# Minibinder design against a YdhG-like domain-containing protein

The target is a bacterial YdhG-like domain-containing protein, and the binder is a 68-residue minibinder.

Target sequence: MEAVKNVDAYIKKFPADIQERLRAIRTIIKNTAPDAKEMISYGMPAYKLNGKPLVYFAGYKNHIGFYATPNGHAAFQKELSAYKQGKGSVQFPLTEPLPSDLIKKIVVFRINDVTNK

Starting binder sequence: DEEEEEDVEEERRIFRLMLPALRRLLRRRRAAGGAPTEETERERAEIAFVRFVLADLWERLAKAAAEQ

A model of the two together, with the target as the first chain:
Amino acid sequence: MEAVKNVDAYIKKFPADIQERLRAIRTIIKNTAPDAKEMISYGMPAYKLNGKPLVYFAGYKNHIGFYATPNGHAAFQKELSAYKQGKGSVQFPLTEPLPSDLIKKIVVFRINDVTNK
Amino acid sequence: DEEEEEDVEEERRIFRLMLPALRRLLRRRRAAGGAPTEETERERAEIAFVRFVLADLWERLAKAAAEQ
């Protein structure tokens, strides 16, 4: 994928059905973490709060890859067990609706993790 | 098949961006010493994220290479 400058440009490079799903997860994250800075990092949409990683996502052919950092992934392991996971990601298949409430809960947890001492 | 190849290629692209970034972050951490500051805490958080995702990508990329 060609280098992209922002999340809008990133999403536009995908087929229309994948774009819809990418916009949905983007909206969930932005609504839940309005103070997080949105950017492209490592070639994918990235969200940082206080300069620290919050959550990242990437588009794939058949799923959205979601990266909740080590703490976020560990905190929701039981809920995430319904999805295919790697060591650093969870996969939300395009054949199912995004788990909006779960994604929101993970982002809230990550906000608290980043902002608490 | 074709869908898996495209996913592997995207994962490889991300891996190629993250690995050099991790190396740079580790060099900076070594040069900065161990004192906790806002900048070193941000760097430690970034290192933890990159290590986490790289472990995931490495396993999938190694599996894909073995199947070829």
């Amino acid at each position: 994928m060609e280098a992209v400058k922002n999340v809008d440009a990133y999403i536009k490079k995908f087929p229309a059905d994948i774009q819809e799903r990418l916009r949905a997860i983007r909206t969930i994250i932005k609504n839940t973490a309005p103070d997080a800075k949105e950017m492209i990092s490592y070639g994918m949409p990235a969200y940082k709060l206080n300069g620290k990683p919050l959550v990242y996502f990437a588009g794939y052919k058949n799923h959205i890859g979601f990266y909740a950092t080590p703490n976020g992934h560990a905190a929701f392991q039981k809920e995430l067990s319904a999805y295919k996971q790697g060591k650093g990601s969870v996969q939300f298949p395009l054949t199912e609706p995004l788990p909006s409430d779960l994604i929101k809960k993970i982002v809230v947890f990550r906000i608290n993790d980043v902002t608490n001492k | 098949d074709e869908e898996e190849e495209e996913d592997v290629e995207e994962e490889r692209r991300i891996f190629r961006l993250m690995l050099p970034a991790l190396r740079r972050l580790l060099r900076r951490r070594r040069a900065a010493g161990g004192a906790p500051t806002e900048e070193t805490e941000r760097e430690r958080a970034e290192i933890a994220f990159v290590r986490f995702v790289l472990a995931d990508l490495w396993e999938r990329l190694a599996k894909a290479a073995a199947e070829q």

Structures and binding effects here are all computed, not measured, and any of them could be mistaken.

## Round 1: Arg60→Phe

This round makes one substitution on the binder's second helix, Arg60→Phe. The new design is predicted to bind much more tightly than the starting design and becomes the current lead. Arg60 hydrogen-bonds to the target's Ser89. Phe60 gives that up and lies against the target's Lys84 and Gln85 instead. A likely reason for the gain is charge: arginine is positive, and so is the nearby lysine, whereas phenylalanine is neutral.

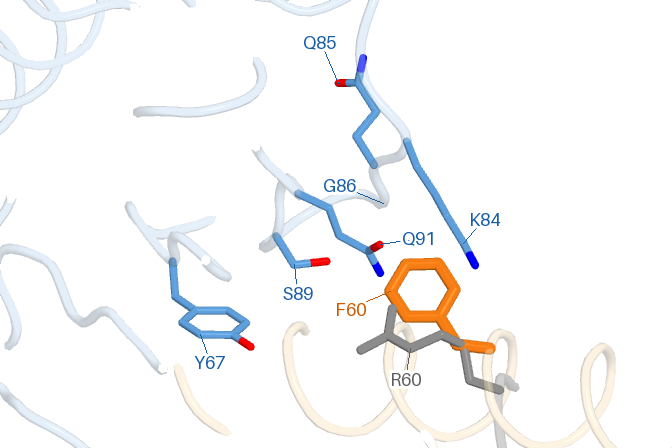
Arg60→Phe near target residues Lys84, Gln85 and Ser89, with the old side chain in gray, the new one in orange and the target in blue. Each close-up shows one of several predicted models, with close polar atoms joined by dashes; the text goes by what most predictions agree on, which may be fewer bonds.

## Round 2: Glu3→Gly, Glu11→Leu, Arg13→Ile, Leu17→Met

Four substitutions along the first helix go in together: Glu3→Gly, Glu11→Leu, Arg13→Ile and Leu17→Met. The result is predicted to bind far more weakly, so the current lead stays. Arg13 starts with a hydrogen bond to the backbone of the target's Gly43 and a contact with Met1; Ile13 has no lasting contact. Leu11 still touches Tyr60, and Met17 still touches Tyr42 while reaching Gly43. Gly3 swaps side-chain contact with Lys61 for a hydrogen bond from its own backbone to Asn62. Ile14, though unchanged, loses its contact with Met44. The loss of the polar Arg13 contact may matter most, since isoleucine cannot make that hydrogen bond with its side chain, but the round doesn't separate the four.

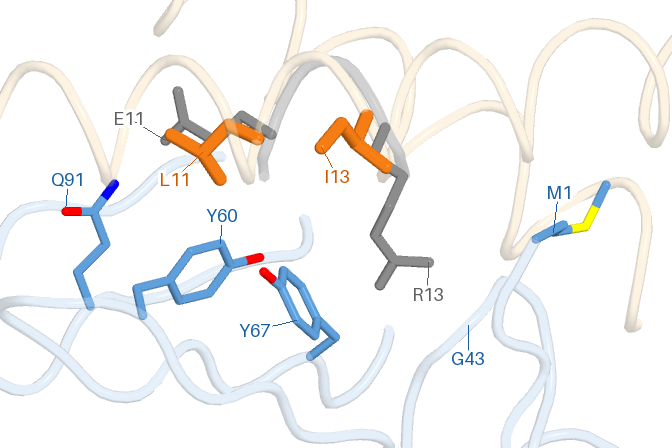
Glu11→Leu and Arg13→Ile, with target residues Met1, Gly43 and Tyr60 among those drawn.

## Round 3: Glu10→Asn, Arg13→Glu

Here Glu10→Asn and Arg13→Glu are tried together on the first helix. This pair is also predicted to bind far more weakly than the current lead, which is kept. Asn10 still rests on the target's Tyr60, as Glu10 does. Glu13, however, keeps neither the hydrogen bond to the Gly43 backbone nor the contact with Met1, and the neighboring Asp7 loses a hydrogen bond to the backbone of Asn62. The reversal of charge at position 13 is a plausible cause, though Glu10→Asn cannot be cleared.

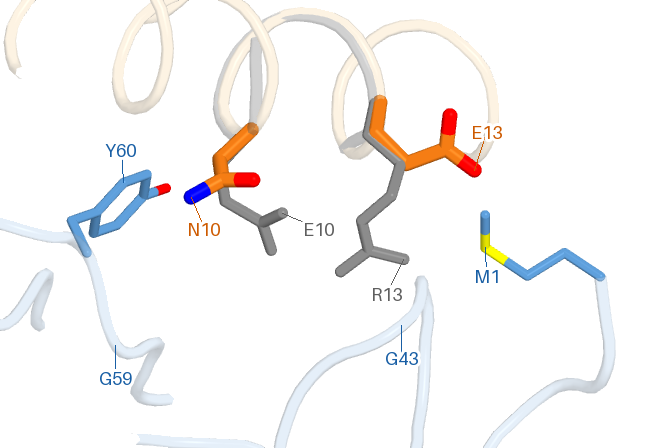
Glu10→Asn and Arg13→Glu, with target residues Met1, Gly43 and Tyr60 among those drawn.

## Round 4: Glu6→Gln, Phe49→Tyr

One substitution falls on each helix: Glu6→Gln on the first and Phe49→Tyr on the second. Together they are predicted to bind more weakly, and the current lead is unchanged. Glu6 forms a salt bridge with the target's Lys61; the neutral Gln6 cannot, and it hardly meets that lysine at all. Tyr49 touches the same target residues as Phe49, namely Tyr42, Pro53, Tyr56, Tyr67 and Thr69. The lost charge pairing is the clearer suspect, but the extra hydroxyl on Tyr49 could also cost something in this largely aromatic setting.

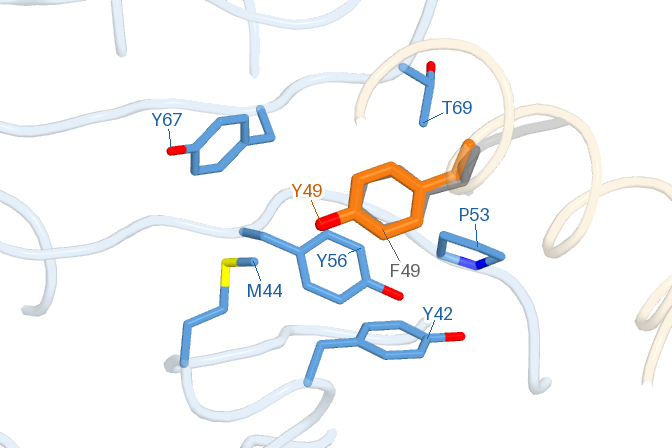
Phe49→Tyr among target residues Tyr42, Pro53, Tyr56, Tyr67 and Thr69.

## Round 5: Glu6→Tyr, Glu46→Lys

Position 6 changes again, this time as Glu6→Tyr, alongside Glu46→Lys on the second helix. The pair is predicted to bind more weakly than the current lead, so neither substitution is carried forward. Tyr6 still lies against Lys61 but loses the salt bridge. Glu46 hydrogen-bonds to the target's Tyr42 and pairs with Lys48; Lys46 loses both and instead sits near Lys48 with the same charge, touching Pro53. Both changes remove a negative charge that faces a target lysine, which probably explains the drop, though not how it divides between them.

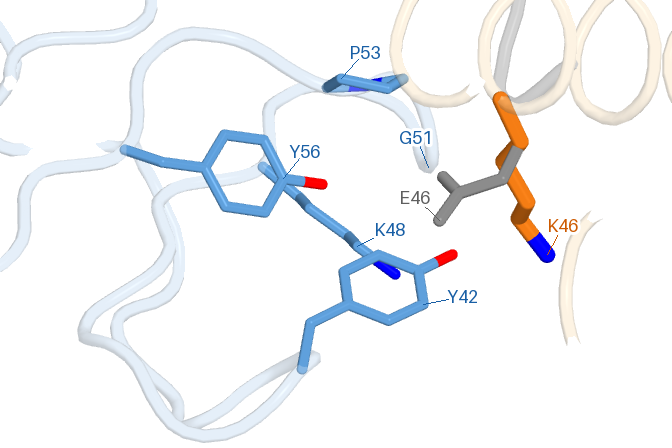
Glu46→Lys near target residues Tyr42, Lys48 and Pro53.

## Round 6: Asp7→Asn, Lys63→Gln

Asp7→Asn on the first helix is paired with Lys63→Gln on the second. The new design is predicted to bind more tightly, and both substitutions pass into the current lead. Asp7 touches the target's Tyr60 and Lys61 and hydrogen-bonds to Asn62 and to the backbones of Lys61 and Asn62. Asn7 keeps Tyr60, the bond to Asn62 and the one to the Lys61 backbone, but loses the rest. Lys63 has no lasting contact, and Gln63 only grazes Lys84. Elsewhere, Glu3 gains a hydrogen bond to Asn62 while Arg13 leaves Met1. The contacts don't clearly explain the gain, and the two substitutions aren't separated.

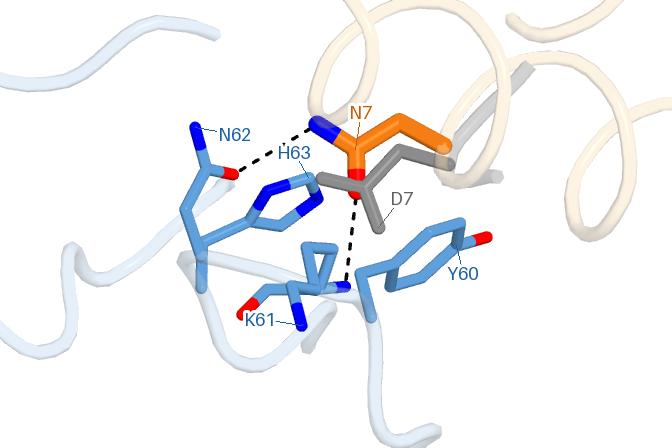
Asp7→Asn near target residues Tyr60, Lys61 and Asn62.

## Round 7: Glu3→Ala

Glu3→Ala, near the start of the first helix, is tested alone. It is predicted to bind about as tightly as the current lead, which therefore stays. Glu3 touches the target's Lys61 and hydrogen-bonds to Asn62. Ala3 is too short for that hydrogen bond but still touches Lys61. The polar contact therefore seems to add little here, perhaps because Glu6 and Asn7 already engage the same loop.

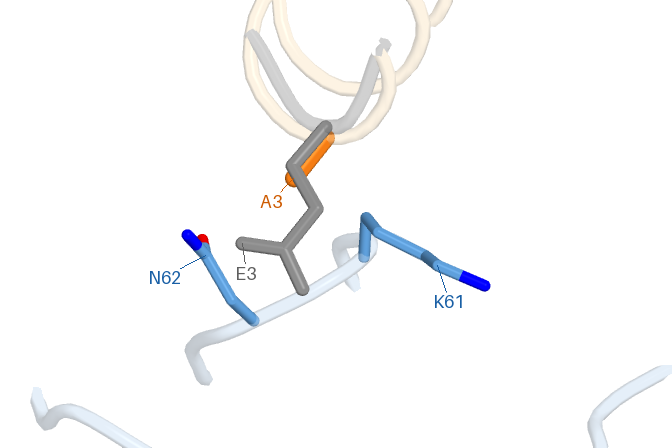
Glu3→Ala beside target residues Lys61 and Asn62.

## Round 8: Ala21→Thr, Arg42→Glu, Ala48→Glu, Phe60→Met

This round combines Ala21→Thr on the first helix with Arg42→Glu, Ala48→Glu and Phe60→Met on the second. The combination is predicted to bind more tightly, and all four substitutions join the current lead. Thr21 keeps Ala21's contact with the target's Tyr42. Glu42 still touches Gly51 but loses Arg42's hydrogen bond to the Asn50 backbone. Glu48 gains contact with Pro70, where Ala48 has none. Met60 leaves Lys84 and Gln85 and only skims Ser89 and Gln91. One possible reason is overall charge, as the binder becomes more negative opposite a lysine-rich target, but the contacts don't prove it or show which substitution helps.

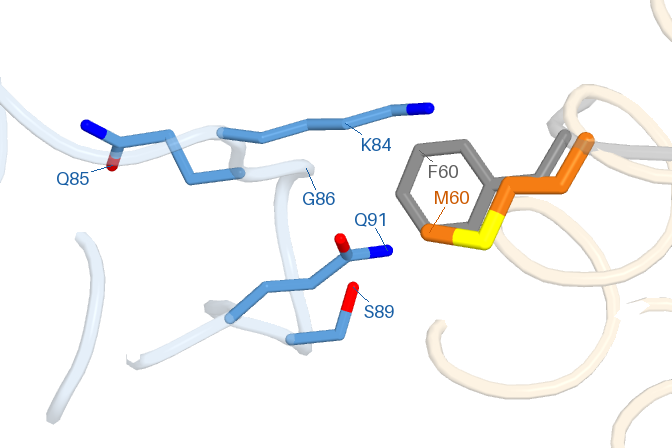
Phe60→Met, with target residues Lys84, Gln85, Ser89 and Gln91 among those drawn.

## Round 9: Phe52→Leu

Phe52→Leu is a single substitution on the second helix. It is predicted to bind far more weakly, and the current lead keeps its phenylalanine. Phe52 lies against the target's Pro70 and Lys87; Leu52 holds on to Pro70 but no longer reaches Lys87. Leucine is nonpolar too, so the likely problem is its smaller size and lack of an aromatic ring. Because nothing else changes, the loss belongs to this position.

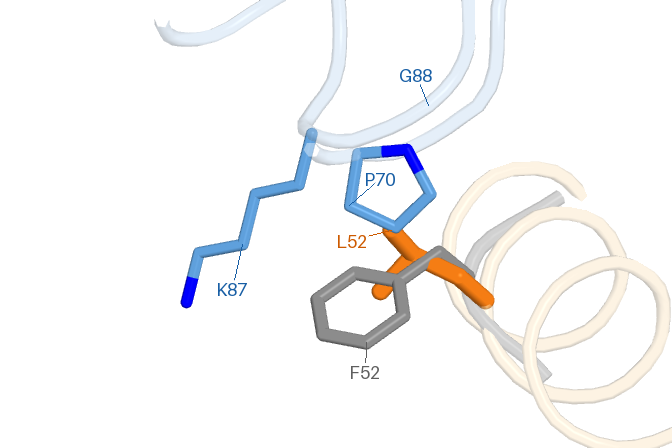
Phe52→Leu near target residues Pro70 and Lys87.

## Round 10: Val50→Leu

Next comes Val50→Leu, also alone and also on the second helix. The prediction is a binding strength close to that of the current lead, which is retained. Val50 touches the target's Tyr42, and so does Leu50. Both side chains are nonpolar, and the slightly larger one seems to fit equally well without adding anything.

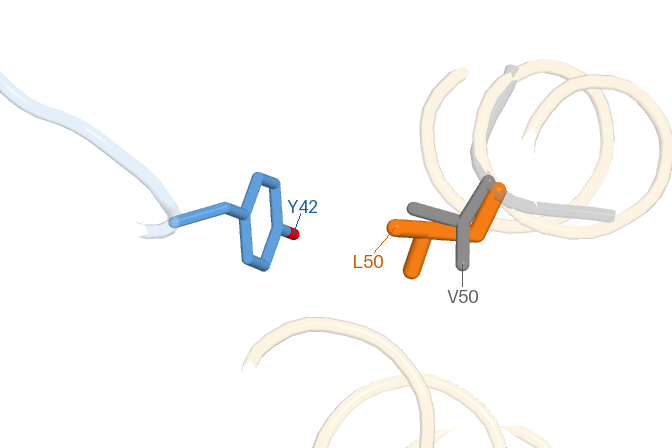
Val50→Leu against target residue Tyr42.

## Round 11: Glu6→Pro, Ile14→Val, Glu42→Val, Val53→Ala

Four substitutions are combined: Glu6→Pro and Ile14→Val on the first helix, Glu42→Val and Val53→Ala on the second. The design is predicted to bind far more weakly than the current lead, and none is kept. Pro6 loses all contact with the target's Lys61, including the salt bridge. Val14 still touches Met44, Val42 still touches Gly51, and Ala53 still touches Tyr67. Around position 6, Glu3 leaves Lys61, while Asn7 moves onto Lys61 and loses Tyr60 and its hydrogen bond to the Lys61 backbone. Loss of the charge at position 6 is the most visible candidate, but the smaller side chains at 14 and 53 may contribute.

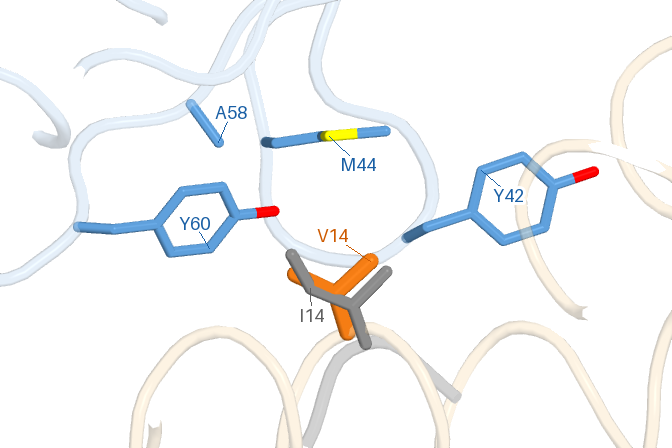
Ile14→Val, with target residues Tyr42, Met44 and Tyr60 among those drawn.

## Round 12: Glu11→Met

Glu11→Met is tried alone on the first helix. It is predicted to bind about as tightly as the current lead, so Glu11 stays. Both side chains lie against the target's Tyr60. Glu11 has no salt bridge or hydrogen bond to lose, which may be why a neutral, nonpolar residue does just as well.

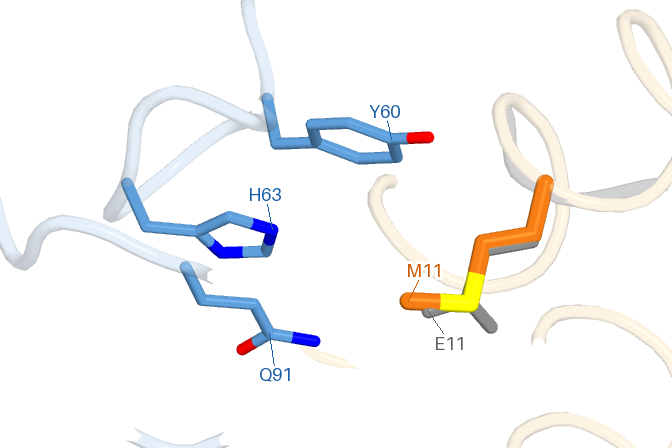
Glu11→Met, with target residues Tyr60, His63 and Gln91 drawn.

## Round 13: Glu3→Thr, Leu17→Tyr, Glu46→Lys, Met60→Phe

Glu3→Thr and Leu17→Tyr on the first helix are joined by Glu46→Lys and Met60→Phe on the second. Together they are predicted to bind far more weakly, and the current lead stands. Thr3 keeps the contacts with the target's Lys61 and Asn62, while Tyr17 keeps Tyr42 and adds Gly43. Phe60 returns to Lys84 and Gln85. Lys46 again loses the hydrogen bond to Tyr42 and the salt bridge to Lys48, leaving two positive charges close together. Glu41 gains a salt bridge with Lys52, but Glu48 loses Pro70. The repulsion at position 46 is a reasonable suspect; the larger Tyr17 is not ruled out.

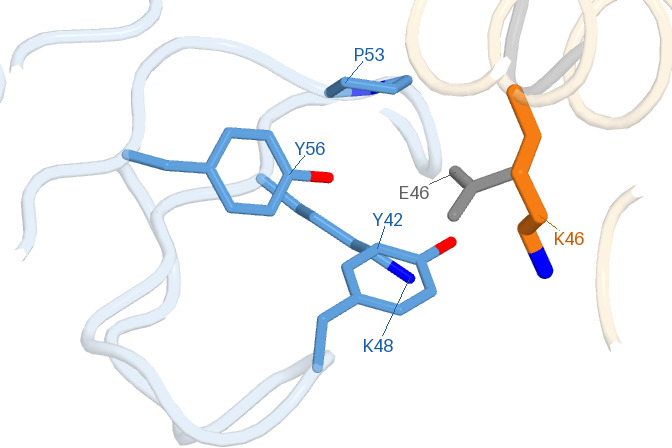
Glu46→Lys near target residues Tyr42 and Lys48.

## Round 14: Met60→Phe

Met60→Phe is now tested by itself on the second helix. The design is predicted to bind about as tightly as the current lead, which keeps methionine. Phe60 rests on the target's Lys84 and Gln85, whereas Met60 only brushes Ser89 and Gln91. The added contact brings no predicted gain, and it seems that either neutral, nonpolar side chain serves at this edge of the interface.

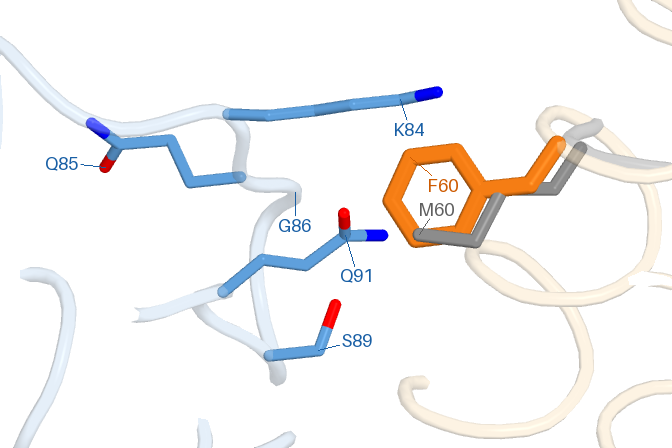
Met60→Phe, with target residues Lys84, Gln85, Ser89 and Gln91 among those drawn.

## Round 15: Glu6→Leu, Glu10→Asp, Arg13→Gln, Glu48→Arg

Glu6→Leu, Glu10→Asp and Arg13→Gln alter the first helix, and Glu48→Arg the second. This set is predicted to bind far more weakly, leaving the current lead in place. Leu6 trades the target's Lys61 for Met1, losing the salt bridge. Asp10 keeps Tyr60 and adds Met1. Gln13 also touches Met1 but loses the hydrogen bond to the Gly43 backbone. Arg48 keeps Pro70 and gains a hydrogen bond to Asn71, while Asn7 loses its own to Asn62. The lost polar contacts at 6 and 13 probably outweigh the new ones, though their shares are unknown.

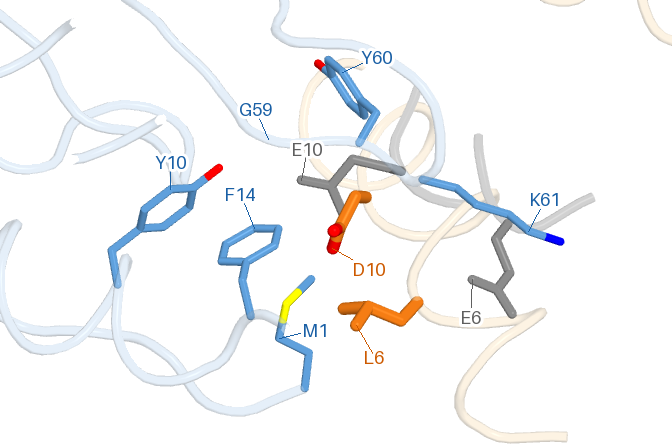
Glu6→Leu and Glu10→Asp, with target residues Met1, Tyr60 and Lys61 among those drawn.

## Round 16: Glu3→Ala, on the newer lead

Glu3→Ala returns, now on the lead that carries the round 8 substitutions. Once more it is predicted to bind about as tightly as the current lead, and Glu3 remains. Ala3 keeps contact with the target's Lys61 but not Asn62, and Glu41 gains a salt bridge with Lys52. The repeated result suggests that a long, charged side chain isn't needed at this end of the helix.

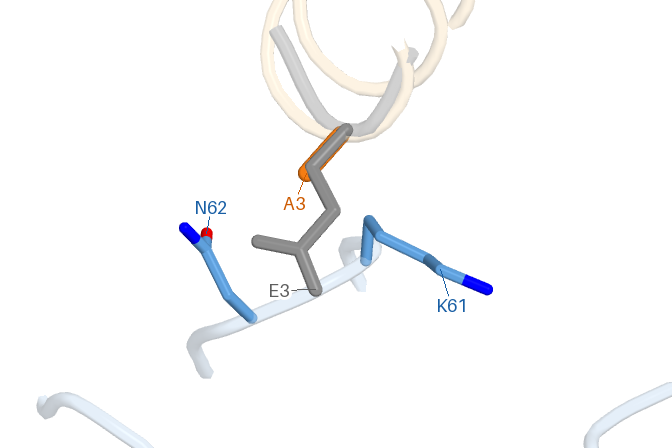
Glu3→Ala beside target residues Lys61 and Asn62, in the newer lead.

## Round 17: Glu11→Met, Val50→Leu

Glu11→Met and Val50→Leu, each already tried alone, are combined across the two helices. The pair is predicted to match the current lead, with no clear change in binding, so it isn't adopted. Met11 stays on the target's Tyr60 and Leu50 on Tyr42. With the same contacts as before, these look like two tolerant positions that don't add up to an advantage.

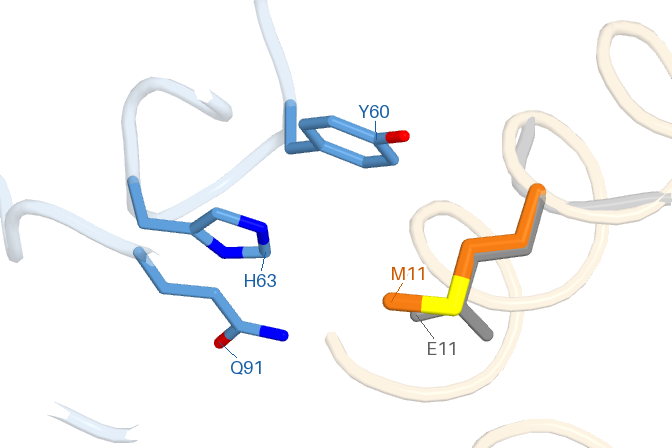
Glu11→Met in the paired design, with target residues Tyr60, His63 and Gln91 drawn.

## The best design

The overall best is the lead set in round 8. It differs from the starting design by Asp7→Asn, Ala21→Thr, Arg42→Glu, Ala48→Glu, Arg60→Met and Lys63→Gln, and is predicted to bind much more tightly than that design.

Best binder sequence: DEEEEENVEEERRIFRLMLPTLRRLLRRRRAAGGAPTEETEEERAEIEFVRFVLADLWEMLAQAAAEQ

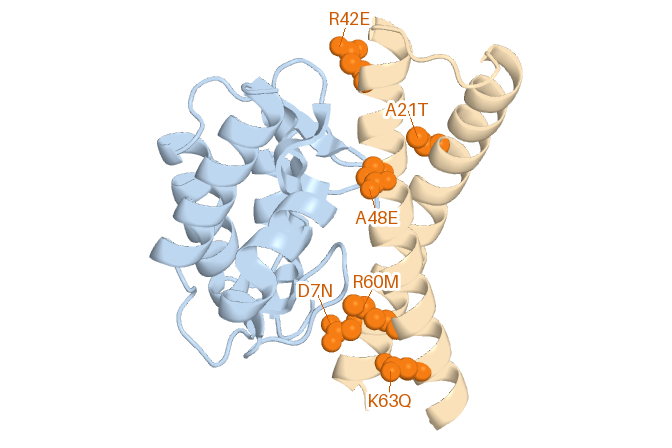
The whole complex, with the target in pale blue, the binder in pale orange and the side chains that differ from the start as orange spheres.

## What this target wants from a binder

The predictions favor a two-helix binder that sets negative side chains against the target's lysines and nonpolar ones against its tyrosines and Pro70. The firmest lesson is Phe52, whose large aromatic side chain covers Pro70 and Lys87; leucine alone costs a great deal there. Phe49 sits among Tyr42, Pro53, Tyr56 and Tyr67 and is best left as it is, though tyrosine was tested only alongside another change.

Glu6 and Glu46 are the charged positions to protect, pairing with Lys61 and Lys48. Every replacement tried at either one loses its salt bridge and appears in a weaker design, always with other substitutions. The same caution applies to Arg13: each replacement loses the hydrogen bond to the Gly43 backbone and comes in a much weaker combination. Asn7, facing Tyr60, Lys61 and Asn62, is favored over aspartate only as part of a pair.

Other positions are forgiving. Glutamate or alanine serves at 3, glutamate or methionine at 11, and valine or leucine at 50. Position 60 favors a neutral, nonpolar side chain, phenylalanine or methionine, over arginine. Thr21, Glu42 and Glu48 belong to a favorable combination, but their separate effects remain unknown.

What to avoid, on these predictions, is shrinking Phe52, placing a positive charge beside Lys48, or giving up the charged contacts at 6 and 13 for new contacts nearby.